# Fitting an antibody to a charged loop and its greasy neighbours

How does one binder accommodate both positive charge and exposed hydrocarbon? This site on an MPN domain-containing protein from Bacillaceae sets a loop bearing arginine and lysine beside leucines and prolines. Charged groups need polar partners when they leave water, while nonpolar surfaces need a close fit.

Here an antibody Fv is mutated step by step, each time starting from the running best. All structures and outcomes come from computation, and none is measured.

Target sequence: MKNDALNIPLSVYNEMVQHGLEELPYEACGILSGREKQVSTLWKLQNEKRARNSYFVSAQTVSAVLDEINGNGEKPIAIYHTHPTAKAAPSQIDIDCHPHSSIYMIIISYRQKIPVARCFFILEKSFRELLLKIE

Starting antibody: VH: QVQLQQSGPELVKPGASVKMSCKASGYTFTDYRMGWVKQRTGQGLEWIGEIDPDDDDTYYNEKFKDKATLTADKSSNTAYMQLSSLTSEDSAVYFCARIDIDIGGSFDYWGQGTTVTVSS VL: DIELTQSPASLSASVGETVTITCRASGNILNFLAWYQQKQGKSPQLLVYKASKLADGVPSRFSGSGSGTQYSLKINSLQPEDFGSYYCQHNLPGYPSTFGGGTKLEIK

Backbone model:
């Protein structure tokens, strides 16, 4: 049961949602780091594609952030991106492009009046939802 | 070409309920949220709430959560609002409006309004 | 909840004048602000979205500006058809939407 939840501090959660609000109507993205299933730090990435339904971040930018995460004594836990108008569910492209099975996917949708964040564990061609516990 | 056609005026007694409709045409009904707005004679606009017709997700102004019930029917492209336990304070014009997330959640098309008159 | 304070509540001006209506938010609304015109007996019509963008078909004498908590609607060279009521509205995701109290514009 504890293995089915990702814990995120309220302040980090709010910063993640705020980042998505600031980037609308374009997709926003970033990395959450910490230890095990406890998020500590948010790392905003610039969506280089600036598109309403997709995002792109170069391998060099991602590598630089991963080095900083490691320098902080943390590990990457999740990658988040936003859906400006789609629901909080992975698209096939989201599944196919997800970099690593040990990294969770968080999607924040702004389709509903109250933004909805959902967390997923991505398998080869499928996914399973994980509880996102905001504390 | 986008049109929101609202049902006709209602004359109702205190304590009754009324259900009004907002029929959408000229766009894909389930792609946009529908908002509802109250305006009493000679007064400003009040947001009542909104509904996503795709999954019936609703969000209400706290002032109206025990007064208004929002529903939608995908098969007829029609949004509905029911007002319950009517009082004279509920006498107003009620508008439906389409909400476009791509333009910041602005209400880009409005119905003509439904007048509700509550009288003894 | 984020409240909008709209001013002035009423305004009289002559054809050809320039007027400005203001809308102050009690919290940062990140440019999720719209302006509507409502003529007597009619439905509101969208003028401006995302604080500064004109809706289709709106004359260029209308302009919106502002950011954060302070926003304005400016009408240059007033025309007779511009009289009526004006409302600001915020639609910041995560918060209930609210309207400003309105501005009644009367043409002298």

Numbering is sequential along each chain, with no antibody scheme. Antibody residues are marked VH or VL, and unmarked residues belong to the target.

## The VL CDR3 loop and the charged face of VH

What happens with VL L92P and VL Y95N? Predicted affinity falls sharply. Beforehand, VL Leu92 grazes Leu21 and Lys113, and the VL Tyr95 backbone hydrogen-bonds to Lys113. The variant has no reliable modelled pose. Proline may distort the loop, but the two mutations cannot be judged separately.

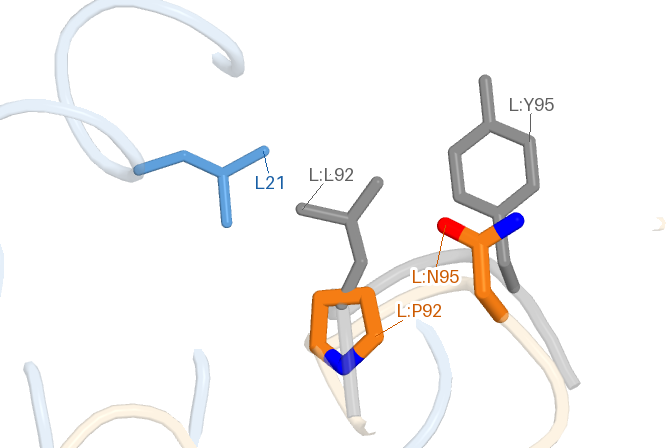
VL Y95N and L92P near target Leu21, with old side chains gray, new ones orange and target residues blue. In every panel, a dashed line is a polar contact in that particular model; the description keeps to bonds found in a majority of the models.

How do VH R33Q and VL L92W fare? Computed binding goes down steeply. VH Arg33 originally rests against Gln112. Glutamine removes its charge, while tryptophan adds bulk near Leu21, but the complex is too uncertain to show which matters.

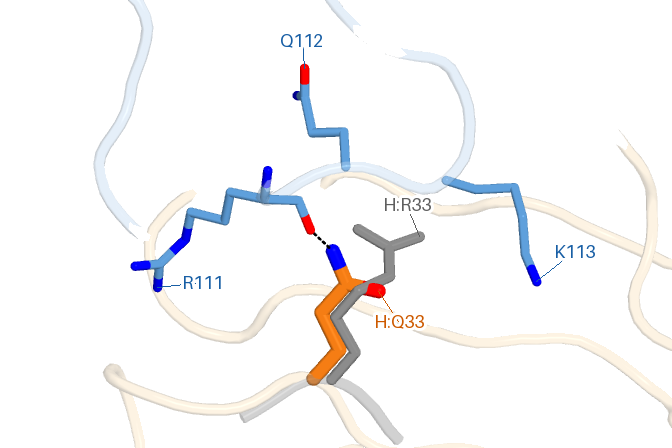
VH R33Q beside target Arg111, Gln112 and Lys113.

What about VH D54E, VH D55L and VL F32A? Predicted affinity holds about level, and the start remains the running best. Both aspartates give up salt bridges to Lys87, but VH Glu54 pairs with Arg111 and VH Leu55 lies against Gln112. VL Ala32 loses the phenylalanine's contact with Leu24. Gains and losses may cancel.

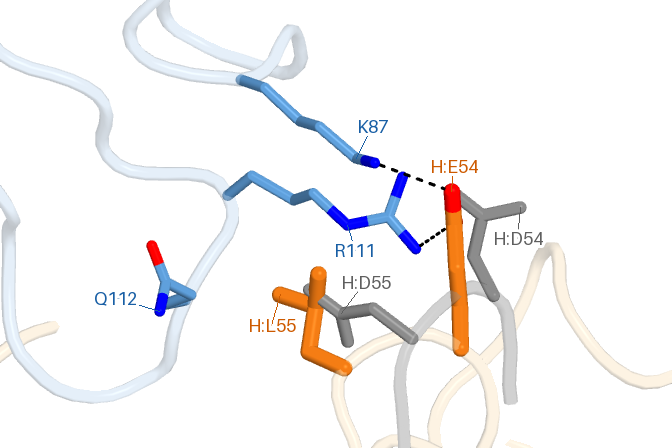
VH D55L and D54E with target Lys87, Arg111 and Gln112.

Does pairing VH D52E with VL P93N change things? The predicted effect is strongly negative. VH Asp52 starts in a salt bridge with Arg111, and VL Pro93 sits against Leu21 and Pro115. Polar asparagine plausibly suits those nonpolar neighbours poorly, though no dependable pose confirms this.

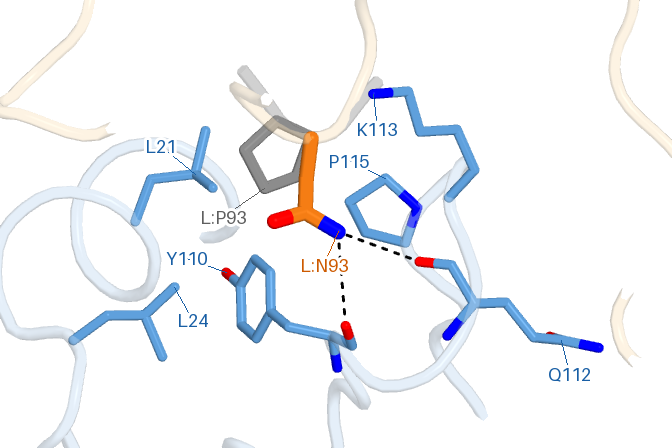
VL P93N among target Leu21, Tyr110 and Pro115.

Where do VH D55A, VL G94V and VL Y95L lead? The variant comes out far behind in the prediction, with its placement unresolved. Alanine cannot keep the VH Asp55 salt bridge to Lys87. Both original VL residues bond to Lys113 through their backbones, a geometry that branched valine might disturb.

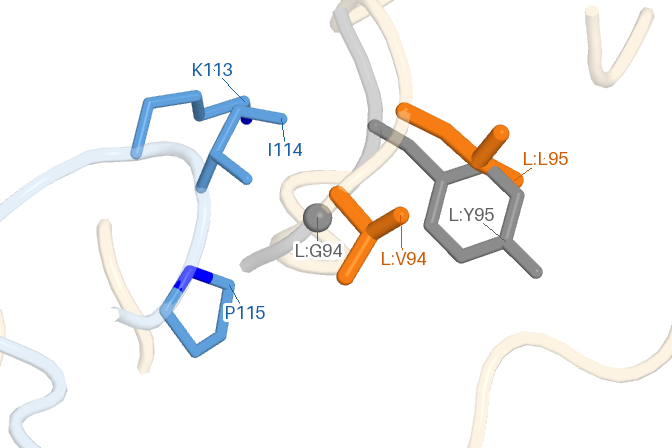
VL G94V and Y95L beside target Lys113, Ile114 and Pro115.

And VH E50K with VL G94S? Predicted affinity decreases greatly, again without a trustworthy pose. VH Glu50 lies against Lys113, so a lysine there could repel it. Serine might also disfavor the shape that lets VL Gly94 bond to the Lys113 backbone.

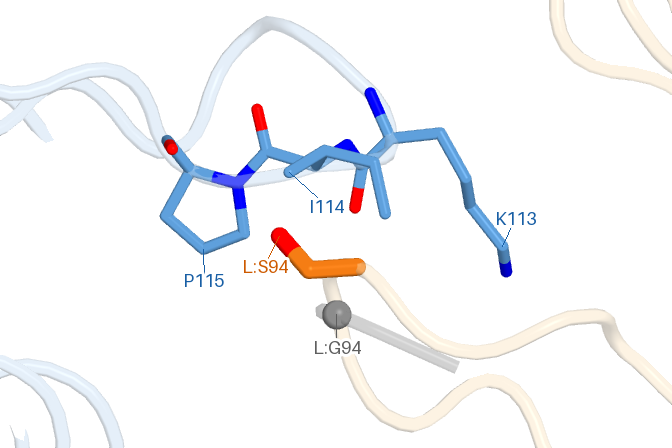
VL G94S laid onto the earlier design's pose, near target Lys113, Ile114 and Pro115.

## The leucine patch and the neighbours of Arg111

What do VH D56G and VH G104L do? Predicted affinity rises, and both enter the running best. VH Leu104 reaches Leu24, where glycine made no lasting contact, while VH position 56 stays clear of the target either way. Covering a leucine with a leucine is a plausible gain, though the new glycine could also help by relaxing its loop.

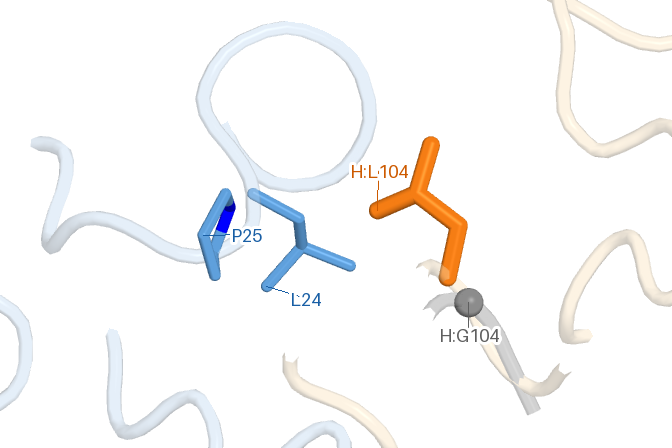
VH G104L with target Leu24 and Pro25.

How does this design take VH D52Y and VL F32P? Computed binding goes down. VH Asp52, which now pairs with both Lys87 and Arg111, becomes a tyrosine that only leans on Arg111. VL Pro32 loses the aromatic ring's contacts with Leu21 and Leu24. Either change could be responsible.

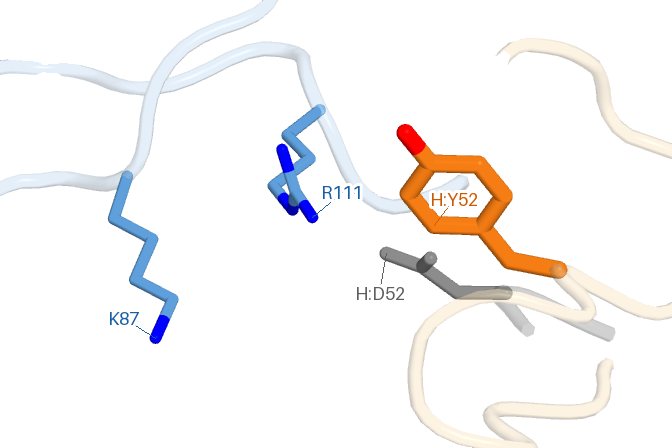
VH D52Y near target Lys87 and Arg111.

What follows from VL L92Y and VL S97E? The predicted effect is negative. Two marginal contacts become substantial: VL Tyr92 meets Leu21, and VL Glu97 forms a salt bridge with Lys113. However, VL Leu30 loses Leu21 and VH Glu50 loses its packing against Lys113, so the newcomers may simply displace existing partners.

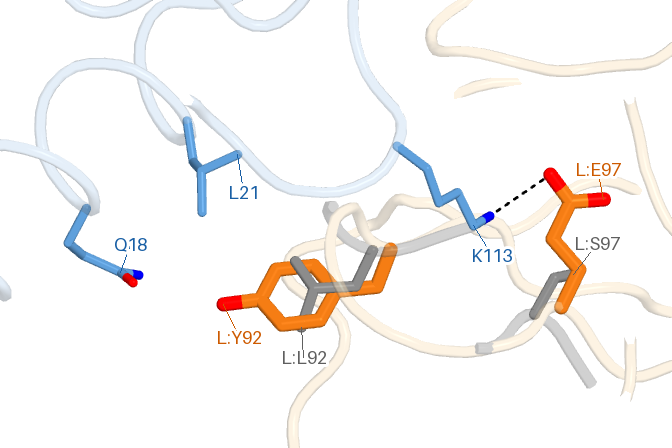
VL L92Y and S97E with target Gln18, Leu21 and Lys113.

What if VH D52Y comes with VL L30V? Predicted affinity falls a long way. The tyrosine hydrogen-bonds to Arg111, but the aspartate's salt bridges disappear, as does the one from VH Asp55 to Lys87. VL Val30 leaves Leu21 and only brushes Gln18 and Glu22, suggesting that valine is too short.

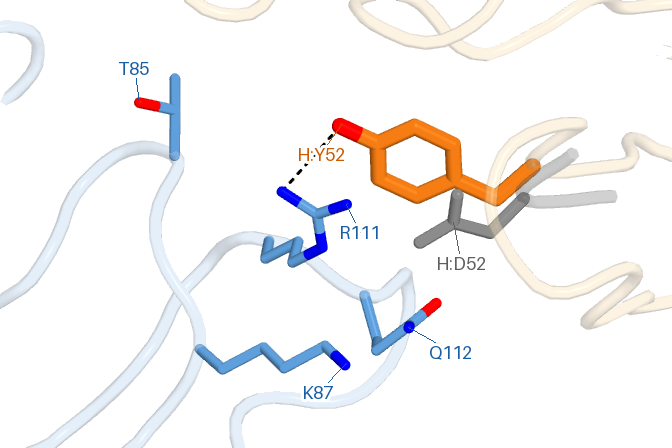
VH D52Y among target Thr85, Lys87, Arg111 and Gln112.

How about VH D52V and VH D55N? Computed binding goes down heavily. Two acids that paired with Lys87, one also with Arg111, become neutral together. Losing both charges may be costly, but the new contacts cannot be modelled with confidence.

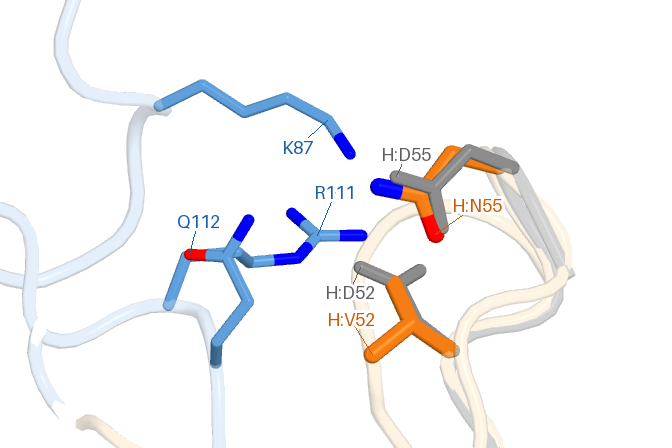
VH D52V and D55N laid onto the earlier design's pose, near target Lys87, Arg111 and Gln112.

What comes of VH D52N, VH G105L and VL L92I? Predicted affinity increases, and all three are carried forward. VL Ile92 settles against Leu21, which the leucine only grazed, and its backbone bonds to Lys113. VH Leu105, like the glycine before it, has no steady target contact.

VH Asn52 gives up the aspartate's salt bridges, but VH Asp55 switches from Lys87 to Arg111, and VH Arg33 bonds to the Arg111 backbone. An acid at VH position 52 thus appears dispensable in this combination.

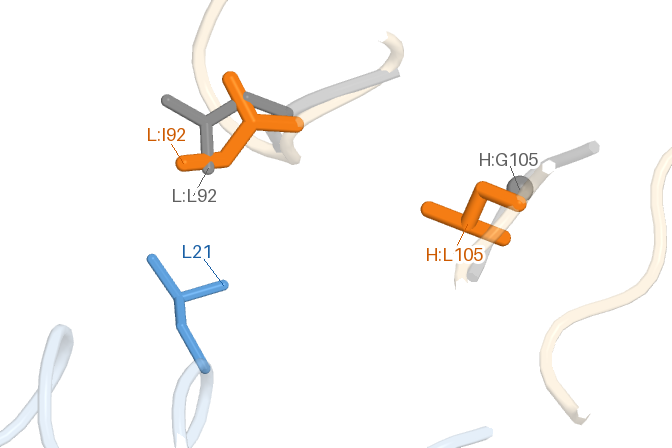
VL L92I and VH G105L, shown with target Leu21.

## Along the loop from Arg111 to Ile114

What is the effect of VH Y59I and VL P96I? The pair comes out behind in the prediction. VH Ile59 keeps the tyrosine's partners, Lys113 and Ile114, and VL position 96 still just skims Lys113. That lysine gains a salt bridge from VH Glu50 but loses its bond to the VL Ile92 backbone. These contacts offer no clear explanation.

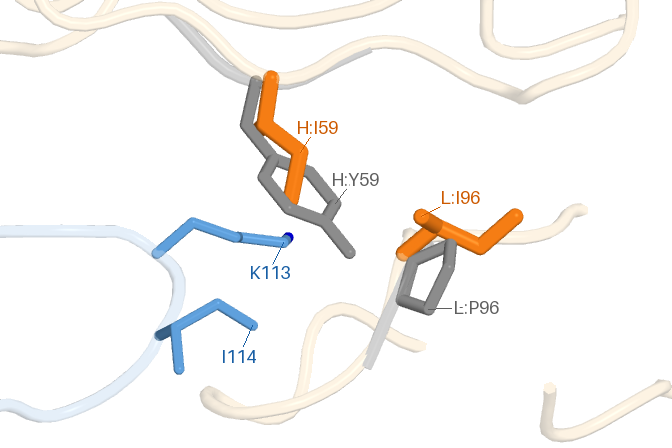
VH Y59I and VL P96I beside target Lys113 and Ile114.

How do VH E50D and VH D57I compare with the running best? Predicted affinity decreases sharply. VH Asp50 turns a faint contact with Lys113 into a salt bridge, and VH Ile57 still lies against Gln112. Hydrogen bonds from VH Arg33 to Arg111 and VL Ile92 to Lys113 vanish, which may account for part of the drop.

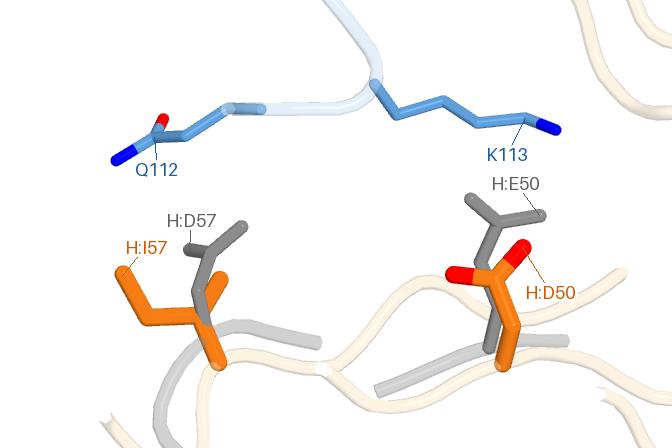
VH D57I and E50D with target Gln112 and Lys113.

Do VH R33K and VH D54E make a difference? Computed binding goes up, making this the running best. Each mutation preserves its charge and contact: VH Lys33 bonds to the Arg111 backbone, and VH Glu54 pairs with that arginine's side chain. The altered reach may fit better, but the contacts alone do not explain the gain.

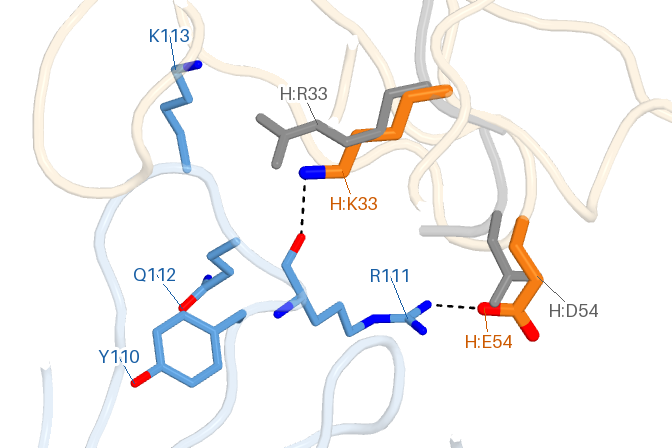
VH R33K and D54E along target Tyr110, Arg111, Gln112 and Lys113.

## Around the target's prolines

What happens with VH N52T, VH I101R and VL F32Y? Predicted affinity falls. VH Arg101 trades isoleucine's contact with Pro25 for packing and a hydrogen bond at Pro84. VL Tyr32 bonds to the Leu21 backbone but loses Leu24, and VH position 52 remains marginal. The new hydrogen bonds may not repay the lost nonpolar contact and the cost of removing water from polar groups.

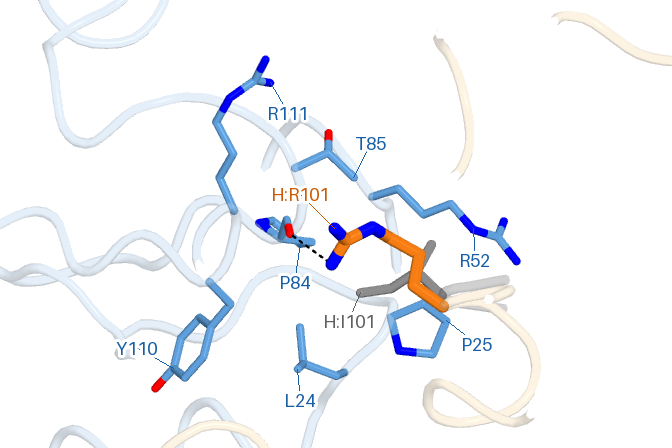
VH I101R among target Pro25, Pro84 and Thr85.

And VH E54W with VL P93M? The predicted effect is large and negative. Tryptophan replaces a salt bridge to Arg111 with a glancing touch. Methionine keeps the proline's contacts with Leu21 and Tyr110 but misses Pro115, and it may leave the loop more flexible.

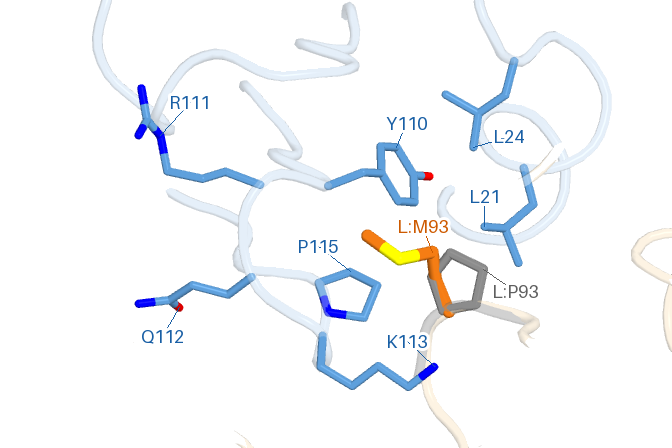
VL P93M near target Leu21, Tyr110 and Pro115.

## The whole interface

The best design carries VH R33K, D52N, D54E, D56G, G104L and G105L, plus VL L92I. It comes out far ahead of the start in the prediction, and its interface is modelled with confidence.

Final antibody: VH: QVQLQQSGPELVKPGASVKMSCKASGYTFTDYKMGWVKQRTGQGLEWIGEINPEDGDTYYNEKFKDKATLTADKSSNTAYMQLSSLTSEDSAVYFCARIDIDILLSFDYWGQGTTVTVSS VL: DIELTQSPASLSASVGETVTITCRASGNILNFLAWYQQKQGKSPQLLVYKASKLADGVPSRFSGSGSGTQYSLKINSLQPEDFGSYYCQHNIPGYPSTFGGGTKLEIK

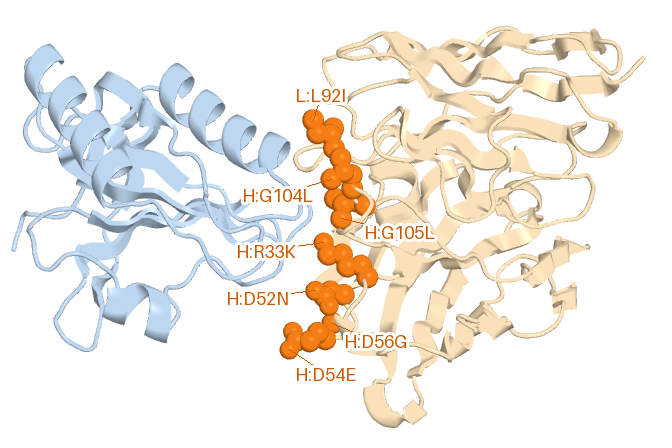
The final complex, with the target pale blue, the binder pale orange and side chains that differ from the start as orange spheres.

The predictions favor acids facing the target's positive charges: VH Glu54 and VH Asp55 at Arg111, VH Glu50 at Lys113, and VH Asp102 at Arg52. The target's backbone also finds partners, with VH Lys33 bonding to Arg111 and VL Gly94 to Lys113.

Alongside these, they favor nonpolar cover. VL Leu30, VL Phe32, VL Ile92 and VH Leu104 cover the Leu21 and Leu24 patch. VL Pro93 fits against Leu21, Tyr110 and Pro115, VH Ile101 against Pro25 and Thr85, and aromatic VH Tyr59 against Lys113 and Ile114.

Because every step combines mutations, the warnings are tentative. The predictions argue against replacing VL Pro93 or VL Gly94, reversing the charge at VH position 50, or placing large aromatics at VH 52, VH 54 or VL 92. They also suggest that a new salt bridge or hydrogen bond is often a poor trade when existing nonpolar packing gives way to it.